Researcher: The target is an HTH cro/C1-type domain-containing protein from Neisseriaceae, possibly just one domain of it: MAEGYTLRQWLDEKRGRVKFLADKLQKHYSWVSQIANGNRKAPLDTAIKISELTGNAVSVESIAKAYKNKSSLLN

The starting binder is a nanobody, numbered sequentially along its chain: QVQLVESGGGLVQAGGSLRLSCAASESISNLNSVGWFRQAPGPEREFVATIFIEDGDTYYRNSVKGRFTISRDNAKNTVYLQMNNMKPEDTAVYYCAAIKIFEGSKPKVITYWGQGTQVTVSS

Every structure and binding outcome here comes from computation rather than measurement.

The first variant swaps binder asparagine 32 to histidine and serine 105 to arginine. Asn32, in CDR1, only grazes target Phe20, Glu52 and Leu53, and Ser105, in CDR3, has no steady contact. Is affinity predicted to rise or fall?

Modeller: It is predicted to rise, and this becomes the baseline. His32 packs against target Phe20 and Leu53 and hydrogen-bonds to the Leu53 backbone, while Arg105 forms a backbone hydrogen bond with target Gln26. Binder Phe52 loses touch with Phe20, and binder Asp55 shifts its salt bridge from target Arg17 to Lys14. Both swaps add contacts, so neither can claim the credit alone.

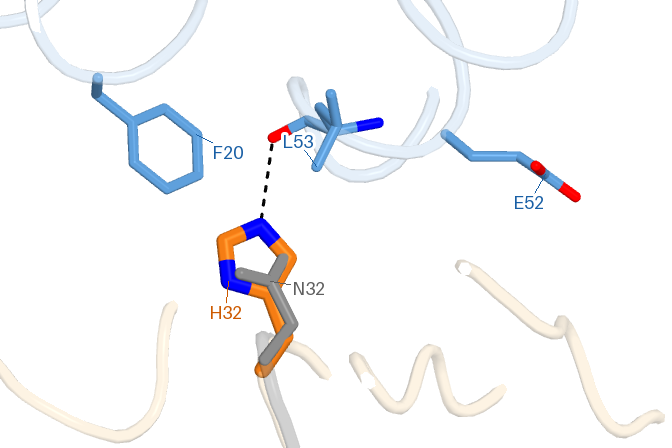
Asparagine 32 to histidine beside target Phe20, Glu52 and Leu53, with the old side chain gray, the new one orange and target residues blue. Only one of the repeated predictions is pictured each time, with dashes for its possible hydrogen bonds; the discussion ignores those that don't recur across predictions.

Researcher: Binder Ser33, also in CDR1, just brushes target Gly55. Does serine 33 to alanine retain, exceed or fall short of the baseline's predicted binding?

Modeller: It roughly retains it, and the baseline stays. Alanine brushes Gly55 too, so the serine hydroxyl seems dispensable.

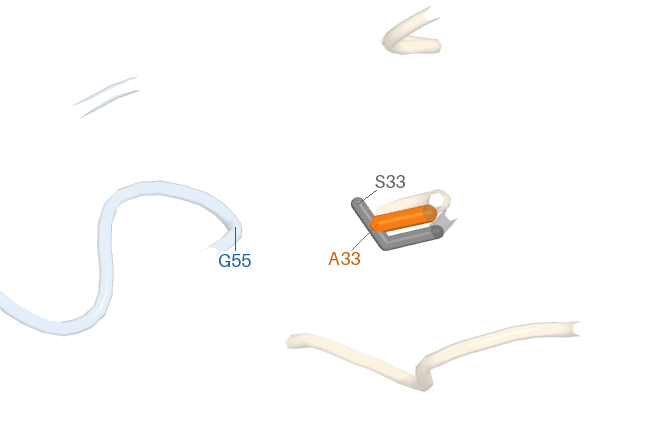
Serine 33 to alanine beside target Gly55.

Researcher: How does serine 33 to glycine, at that same light contact, affect the computed favourability of binding?

Modeller: It drops sharply, and no reliable pose emerges. Losing so faint a contact hardly explains that. Glycine may let the loop move too freely.

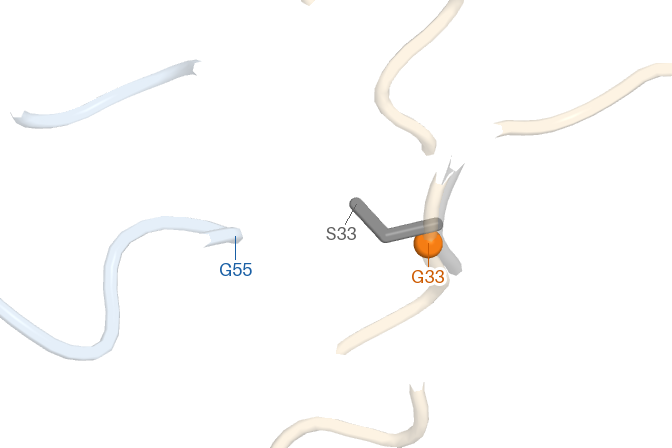
Serine 33 to glycine beside target Gly55.

Researcher: Binder His32 packs on target Phe20 and Leu53 and bonds to the Leu53 backbone, while Lys106 in CDR3 grazes target Gln26. What is expected from histidine 32 to tyrosine with lysine 106 to glycine?

Modeller: Probably diminished binding, so both are dropped. Tyrosine keeps the histidine's contacts, but Gly106 makes no steady contact and binder Arg105 loses its bond to Gln26. A looser CDR3 could be responsible, though the two swaps can't be separated.

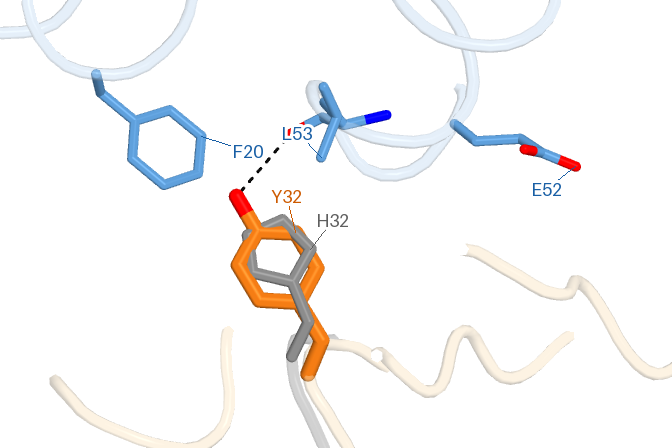
Histidine 32 to tyrosine beside target Phe20, Glu52 and Leu53.

Researcher: Binder Ile99, in CDR3, rests against target Glu52 and Gly55. Does isoleucine 99 to leucine give a stronger or weaker predicted binder?

Modeller: Far weaker, with no dependable pose. Leucine is the same size but branches farther from the backbone, which may put bulk where the target leaves no room.

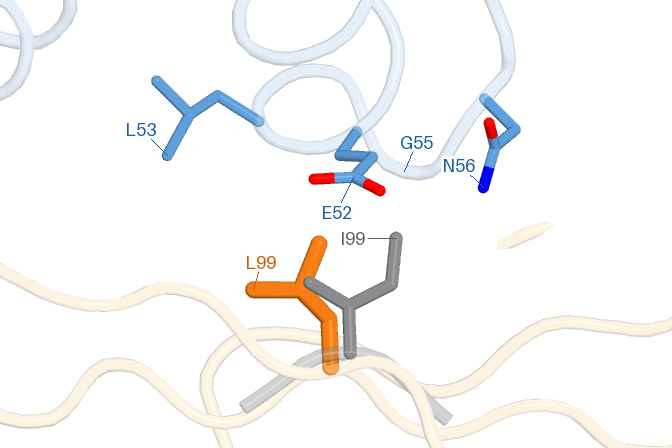
Isoleucine 99 to leucine beside target Glu52, Leu53, Gly55 and Asn56.

Researcher: Binder Ile101, further along CDR3, packs against target Phe20 and Leu53. Does isoleucine 101 to valine weaken the modelled binding?

Modeller: Yes, it does. Valine loses Phe20 and only skims Leu53, and binder Val109 comes away from target Lys49. The shorter side chain apparently can't fill this hydrophobic patch.

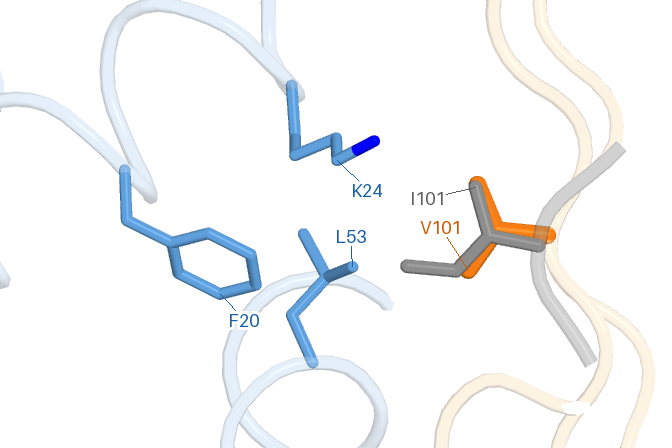
Isoleucine 101 to valine beside target Phe20, Lys24 and Leu53.

Researcher: Binder Glu103, in CDR3, forms a salt bridge with target Lys24. Does glutamate 103 to glutamine gain or lose predicted affinity?

Modeller: It loses affinity in the model. Glutamine still hydrogen-bonds to Lys24 but is neutral. With the shape nearly unchanged, the missing negative charge is the likely cause.

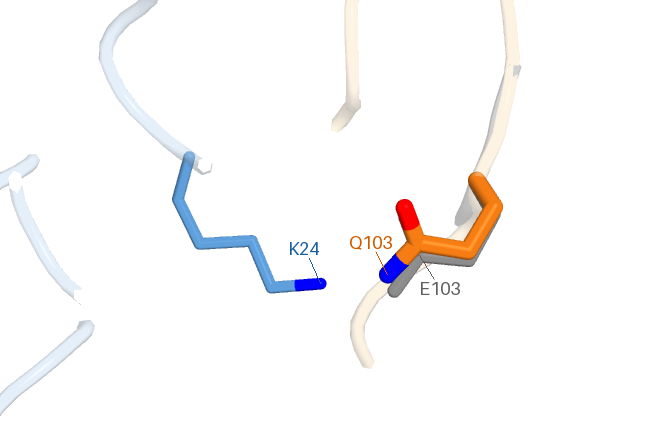
Glutamate 103 to glutamine beside target Lys24.

Researcher: Binder Phe52 in CDR2 packs on target Trp10 and Thr54, and binder Thr111 in CDR3 hydrogen-bonds to target Glu52. Does phenylalanine 52 to tyrosine with threonine 111 to leucine match, beat or trail the baseline's predicted binding?

Modeller: It trails by a wide margin, and the pose becomes uncertain. Tyrosine may push a hydroxyl into a snug hydrophobic contact, and leucine's side chain can't hydrogen-bond to Glu52. Either or both could be to blame.

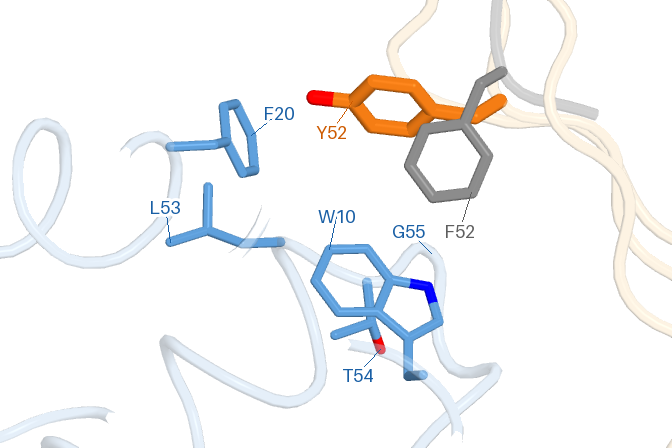
Phenylalanine 52 to tyrosine beside target Trp10, Phe20, Leu53, Thr54 and Gly55.

Researcher: Back to binder Ser33 and its faint contact with target Gly55. What does serine 33 to arginine do to the computed favourability of binding?

Modeller: It falls steeply, with no trustworthy pose. Arginine is long and charged, and there is probably too little space for it here.

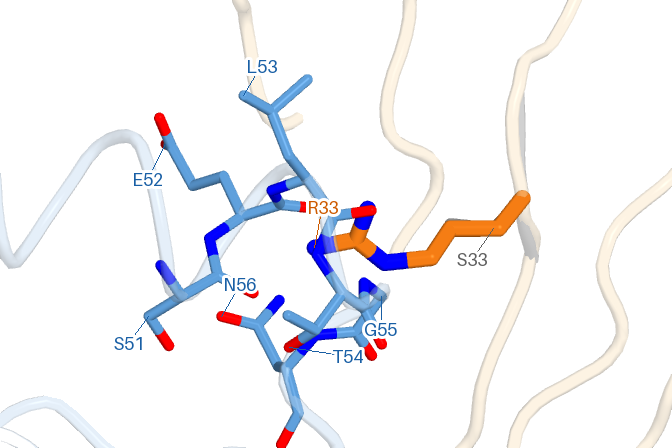
Serine 33 to arginine, laid onto the baseline's pose, beside the target stretch from Ser51 to Asn56.

Researcher: Binder Glu103 pairs with target Lys24, and binder Thr111 bonds to target Glu52. What is expected from glutamate 103 to leucine with threonine 111 to aspartate?

Modeller: Probably much poorer binding, and the model finds no convincing pose. Leucine can't make the salt bridge, and aspartate would bring a negative charge near Glu52. Both are plausible costs, but their shares are unknown.

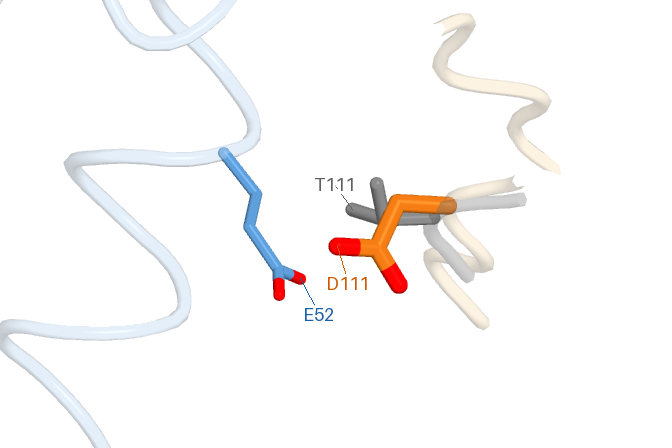
Threonine 111 to aspartate beside target Glu52.

Researcher: Is serine 33 to aspartate, again at the binder's light contact with target Gly55, predicted to bind more strongly or more weakly?

Modeller: Much more weakly, without a settled pose. Nearby target Glu52 might repel it, but since arginine also does badly, poor tolerance of bulk or any charge is the simpler inference.

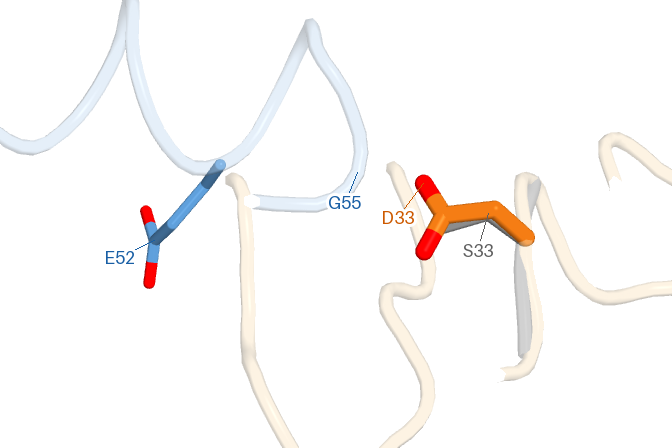
Serine 33 to aspartate, laid onto the baseline's pose, beside target Glu52 and Gly55.

Researcher: Binder Ile99 sits against target Glu52 and Gly55. Does isoleucine 99 to valine make a weaker binder in the model?

Modeller: No, a far stronger one is predicted, and it becomes the baseline. Valine keeps both contacts. Binder Thr111 adds a backbone hydrogen bond with Glu52, binder Phe47 packs on target Tyr5, and binder Asp55 regains target Arg17, although binder Arg61 loses its salt bridge to target Glu3. Valine branches close to the backbone like isoleucine but is one carbon smaller, which may let the surfaces settle together. That would fit the leucine result too.

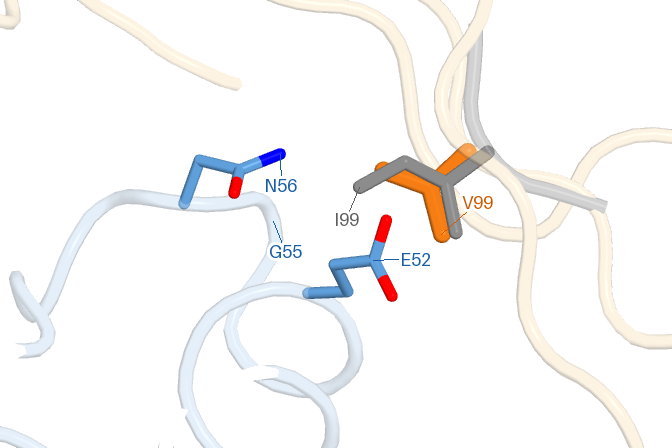
Isoleucine 99 to valine beside target Glu52, Gly55 and Asn56.

Researcher: Binder Tyr59, in CDR2, packs on target Tyr5, Trp10, Glu13 and Arg17, and hydrogen-bonds to Arg17. Does tyrosine 59 to methionine gain or lose predicted affinity?

Modeller: It gains in the model, and is carried forward. Methionine keeps Tyr5 and Trp10 and reaches target Ala57, giving up Glu13 and Arg17. Binder Asp55 also loses its bridge to Arg17, and binder Asp57 its packing on target Lys14. A flexible nonpolar chain may fit this hydrophobic patch well enough to outweigh those losses.

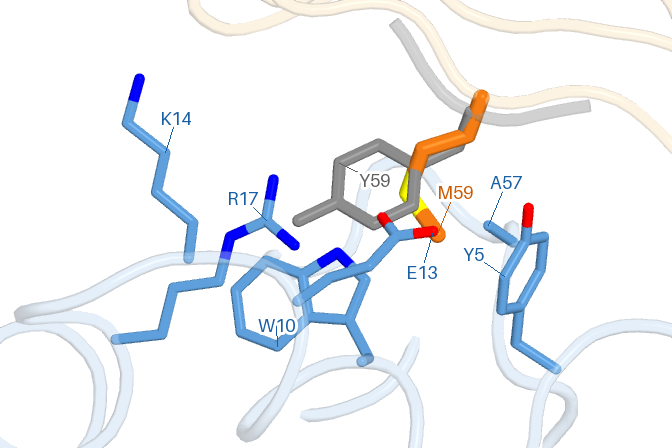
Tyrosine 59 to methionine beside target Tyr5, Trp10, Glu13, Lys14, Arg17 and Ala57.

Researcher: Binder Asp57, in CDR2, bridges to target Arg17 but lies near the like charge of target Glu13. How does aspartate 57 to glutamate compare with the baseline's predicted binding?

Modeller: It about matches it, so Asp57 stays. The longer glutamate packs on target Lys14 and bridges to it instead, apparently an even trade.

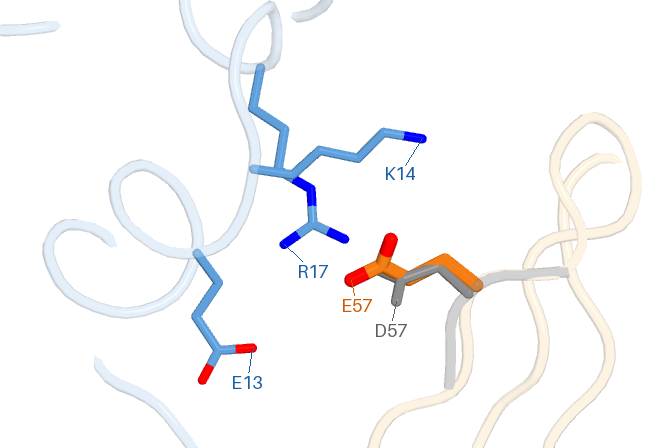
Aspartate 57 to glutamate beside target Glu13, Lys14 and Arg17.

Researcher: Binder Ile101 now packs on target Phe20, Lys24 and Leu53. How does isoleucine 101 to leucine affect the computed favourability of binding?

Modeller: It goes down. Leucine loses Phe20 and only grazes the other two. Binder Glu103, Arg105 and Pro107 also lose their bonds to target Lys24, Gln26 and Lys49, respectively. Taken with valine, this suggests that isoleucine's length and branching both help seat CDR3.

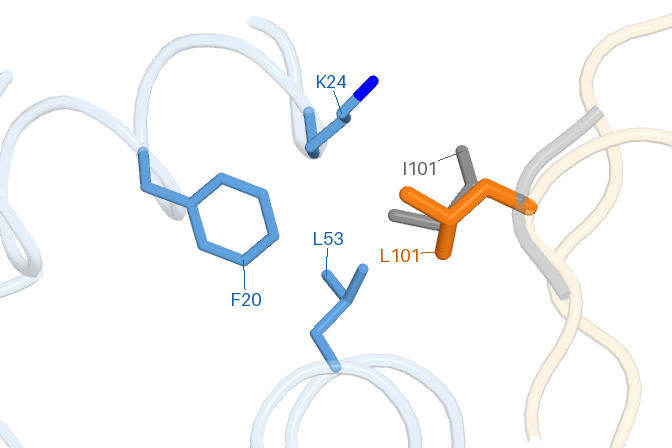
Isoleucine 101 to leucine beside target Phe20, Lys24 and Leu53.

Researcher: What is expected from glutamate 103 to aspartate, at the binder's salt bridge with target Lys24?

Modeller: Probably unchanged binding, and Glu103 is kept. Aspartate makes the same bridge. Set beside glutamine, that suggests charge matters more here than length.

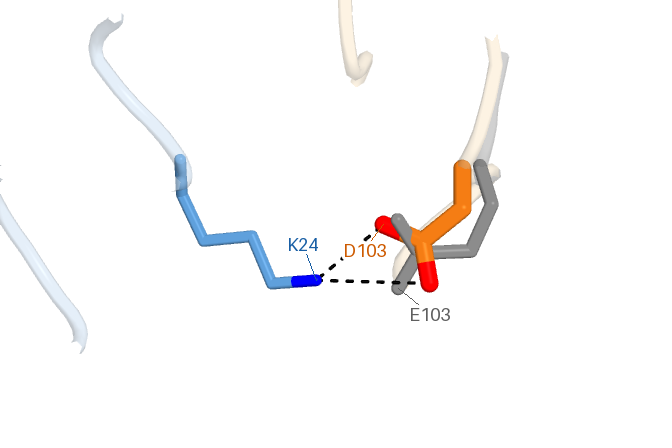
Glutamate 103 to aspartate beside target Lys24.

Researcher: Binder Pro107, in CDR3, packs on target Lys24 and makes a backbone hydrogen bond with target Lys49. Is proline 107 to leucine a stronger or weaker predicted binder?

Modeller: Neither, it is about on par, and the baseline holds. Leucine keeps both interactions, so the proline ring seems inessential. Other contacts shuffle: binder Glu103 gains packing on Lys24, for instance, while binder Ile101 loses target Phe20 and Arg105 loses target Gln26.

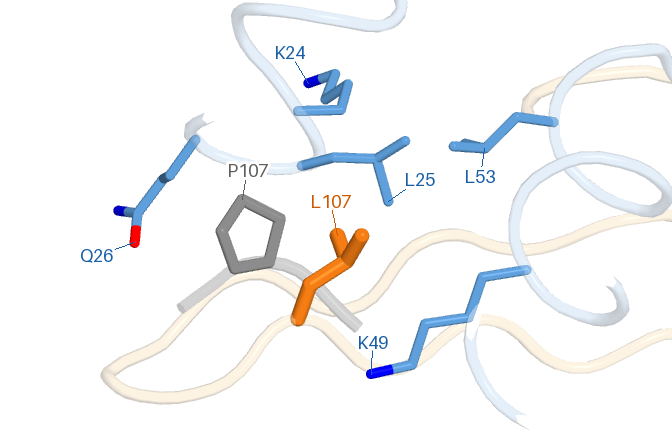
Proline 107 to leucine beside target Lys24, Leu25, Gln26, Lys49 and Leu53.

Researcher: Binder Asp57 sits between a salt bridge to target Arg17 and the like charge of target Glu13. Does aspartate 57 to lysine weaken predicted binding?

Modeller: No, it is essentially unchanged, and the swap isn't adopted. Lysine gives up the bridge and packs on target Glu13 and Lys14, while binder Met59 moves from target Ala57 toward Glu13. This patch carries both charges, which may be why neither sign has an advantage.

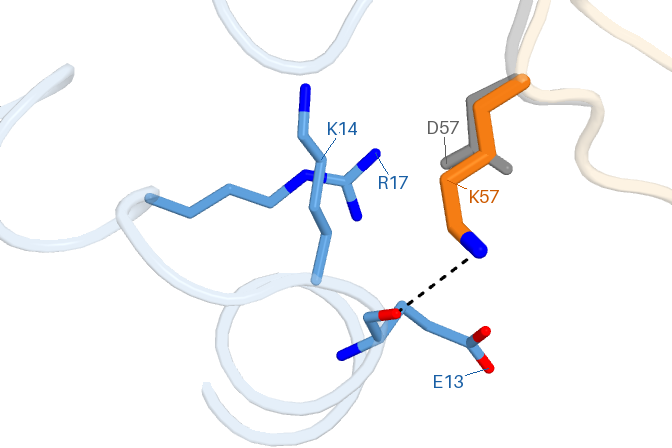
Aspartate 57 to lysine beside target Glu13, Lys14 and Arg17.

Researcher: Does serine 33 to lysine, where the binder lightly meets target Gly55, gain or lose predicted affinity?

Modeller: It loses heavily in the model. Lysine packs on target Glu13 and forms a salt bridge with it, but in a different binding pose. Like arginine, it probably doesn't fit the original arrangement, and the new bridge doesn't compensate.

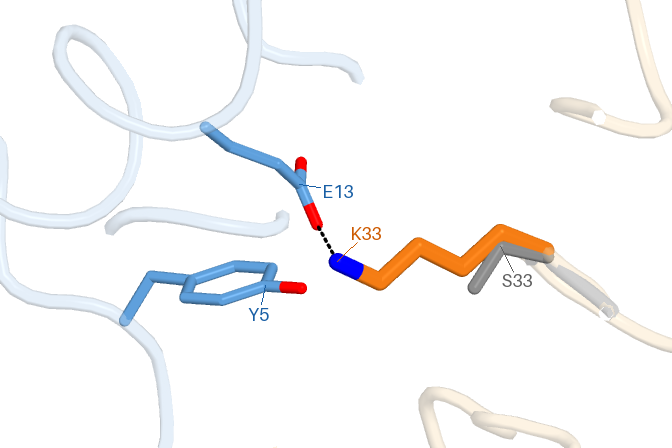
Serine 33 to lysine beside target Tyr5 and Glu13, with the baseline laid onto the variant's pose.

Researcher: Which design comes out best overall?

Modeller: The one carrying asparagine 32 to histidine, tyrosine 59 to methionine, isoleucine 99 to valine and serine 105 to arginine. It is predicted to bind far better than the start, with a confidently modelled interface.

Its sequence is: QVQLVESGGGLVQAGGSLRLSCAASESISNLHSVGWFRQAPGPEREFVATIFIEDGDTMYRNSVKGRFTISRDNAKNTVYLQMNNMKPEDTAVYYCAAVKIFEGRKPKVITYWGQGTQVTVSS

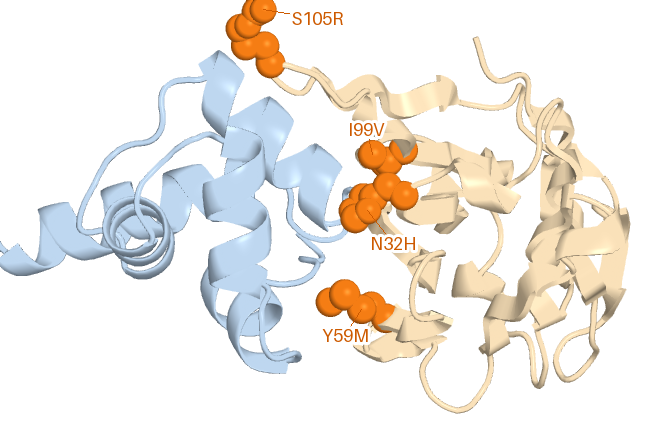
The whole final complex, with the target pale blue, the binder pale orange and the side chains that differ from the start as orange spheres.

Researcher: What does this target want from a binder?

Modeller: The predictions favor closely fitted nonpolar side chains: a compact valine at binder position 99 against target Glu52 and Gly55, isoleucine at 101 against target Phe20, Lys24 and Leu53, and methionine at 59 against target Tyr5, Trp10 and Ala57. They also favor a negative charge at binder position 103 for target Lys24, and a small serine or alanine at 33.

Binder His32 and Arg105 help as a pair. Phe52 on target Trp10 and Thr111 on target Glu52 look worth keeping, though each is only changed alongside another swap. Binder positions 57 and 107 tolerate the alternatives tried.

The predictions argue against glycine or charged residues at binder position 33, leucine at 99, valine or leucine at 101, and removing the charge at 103.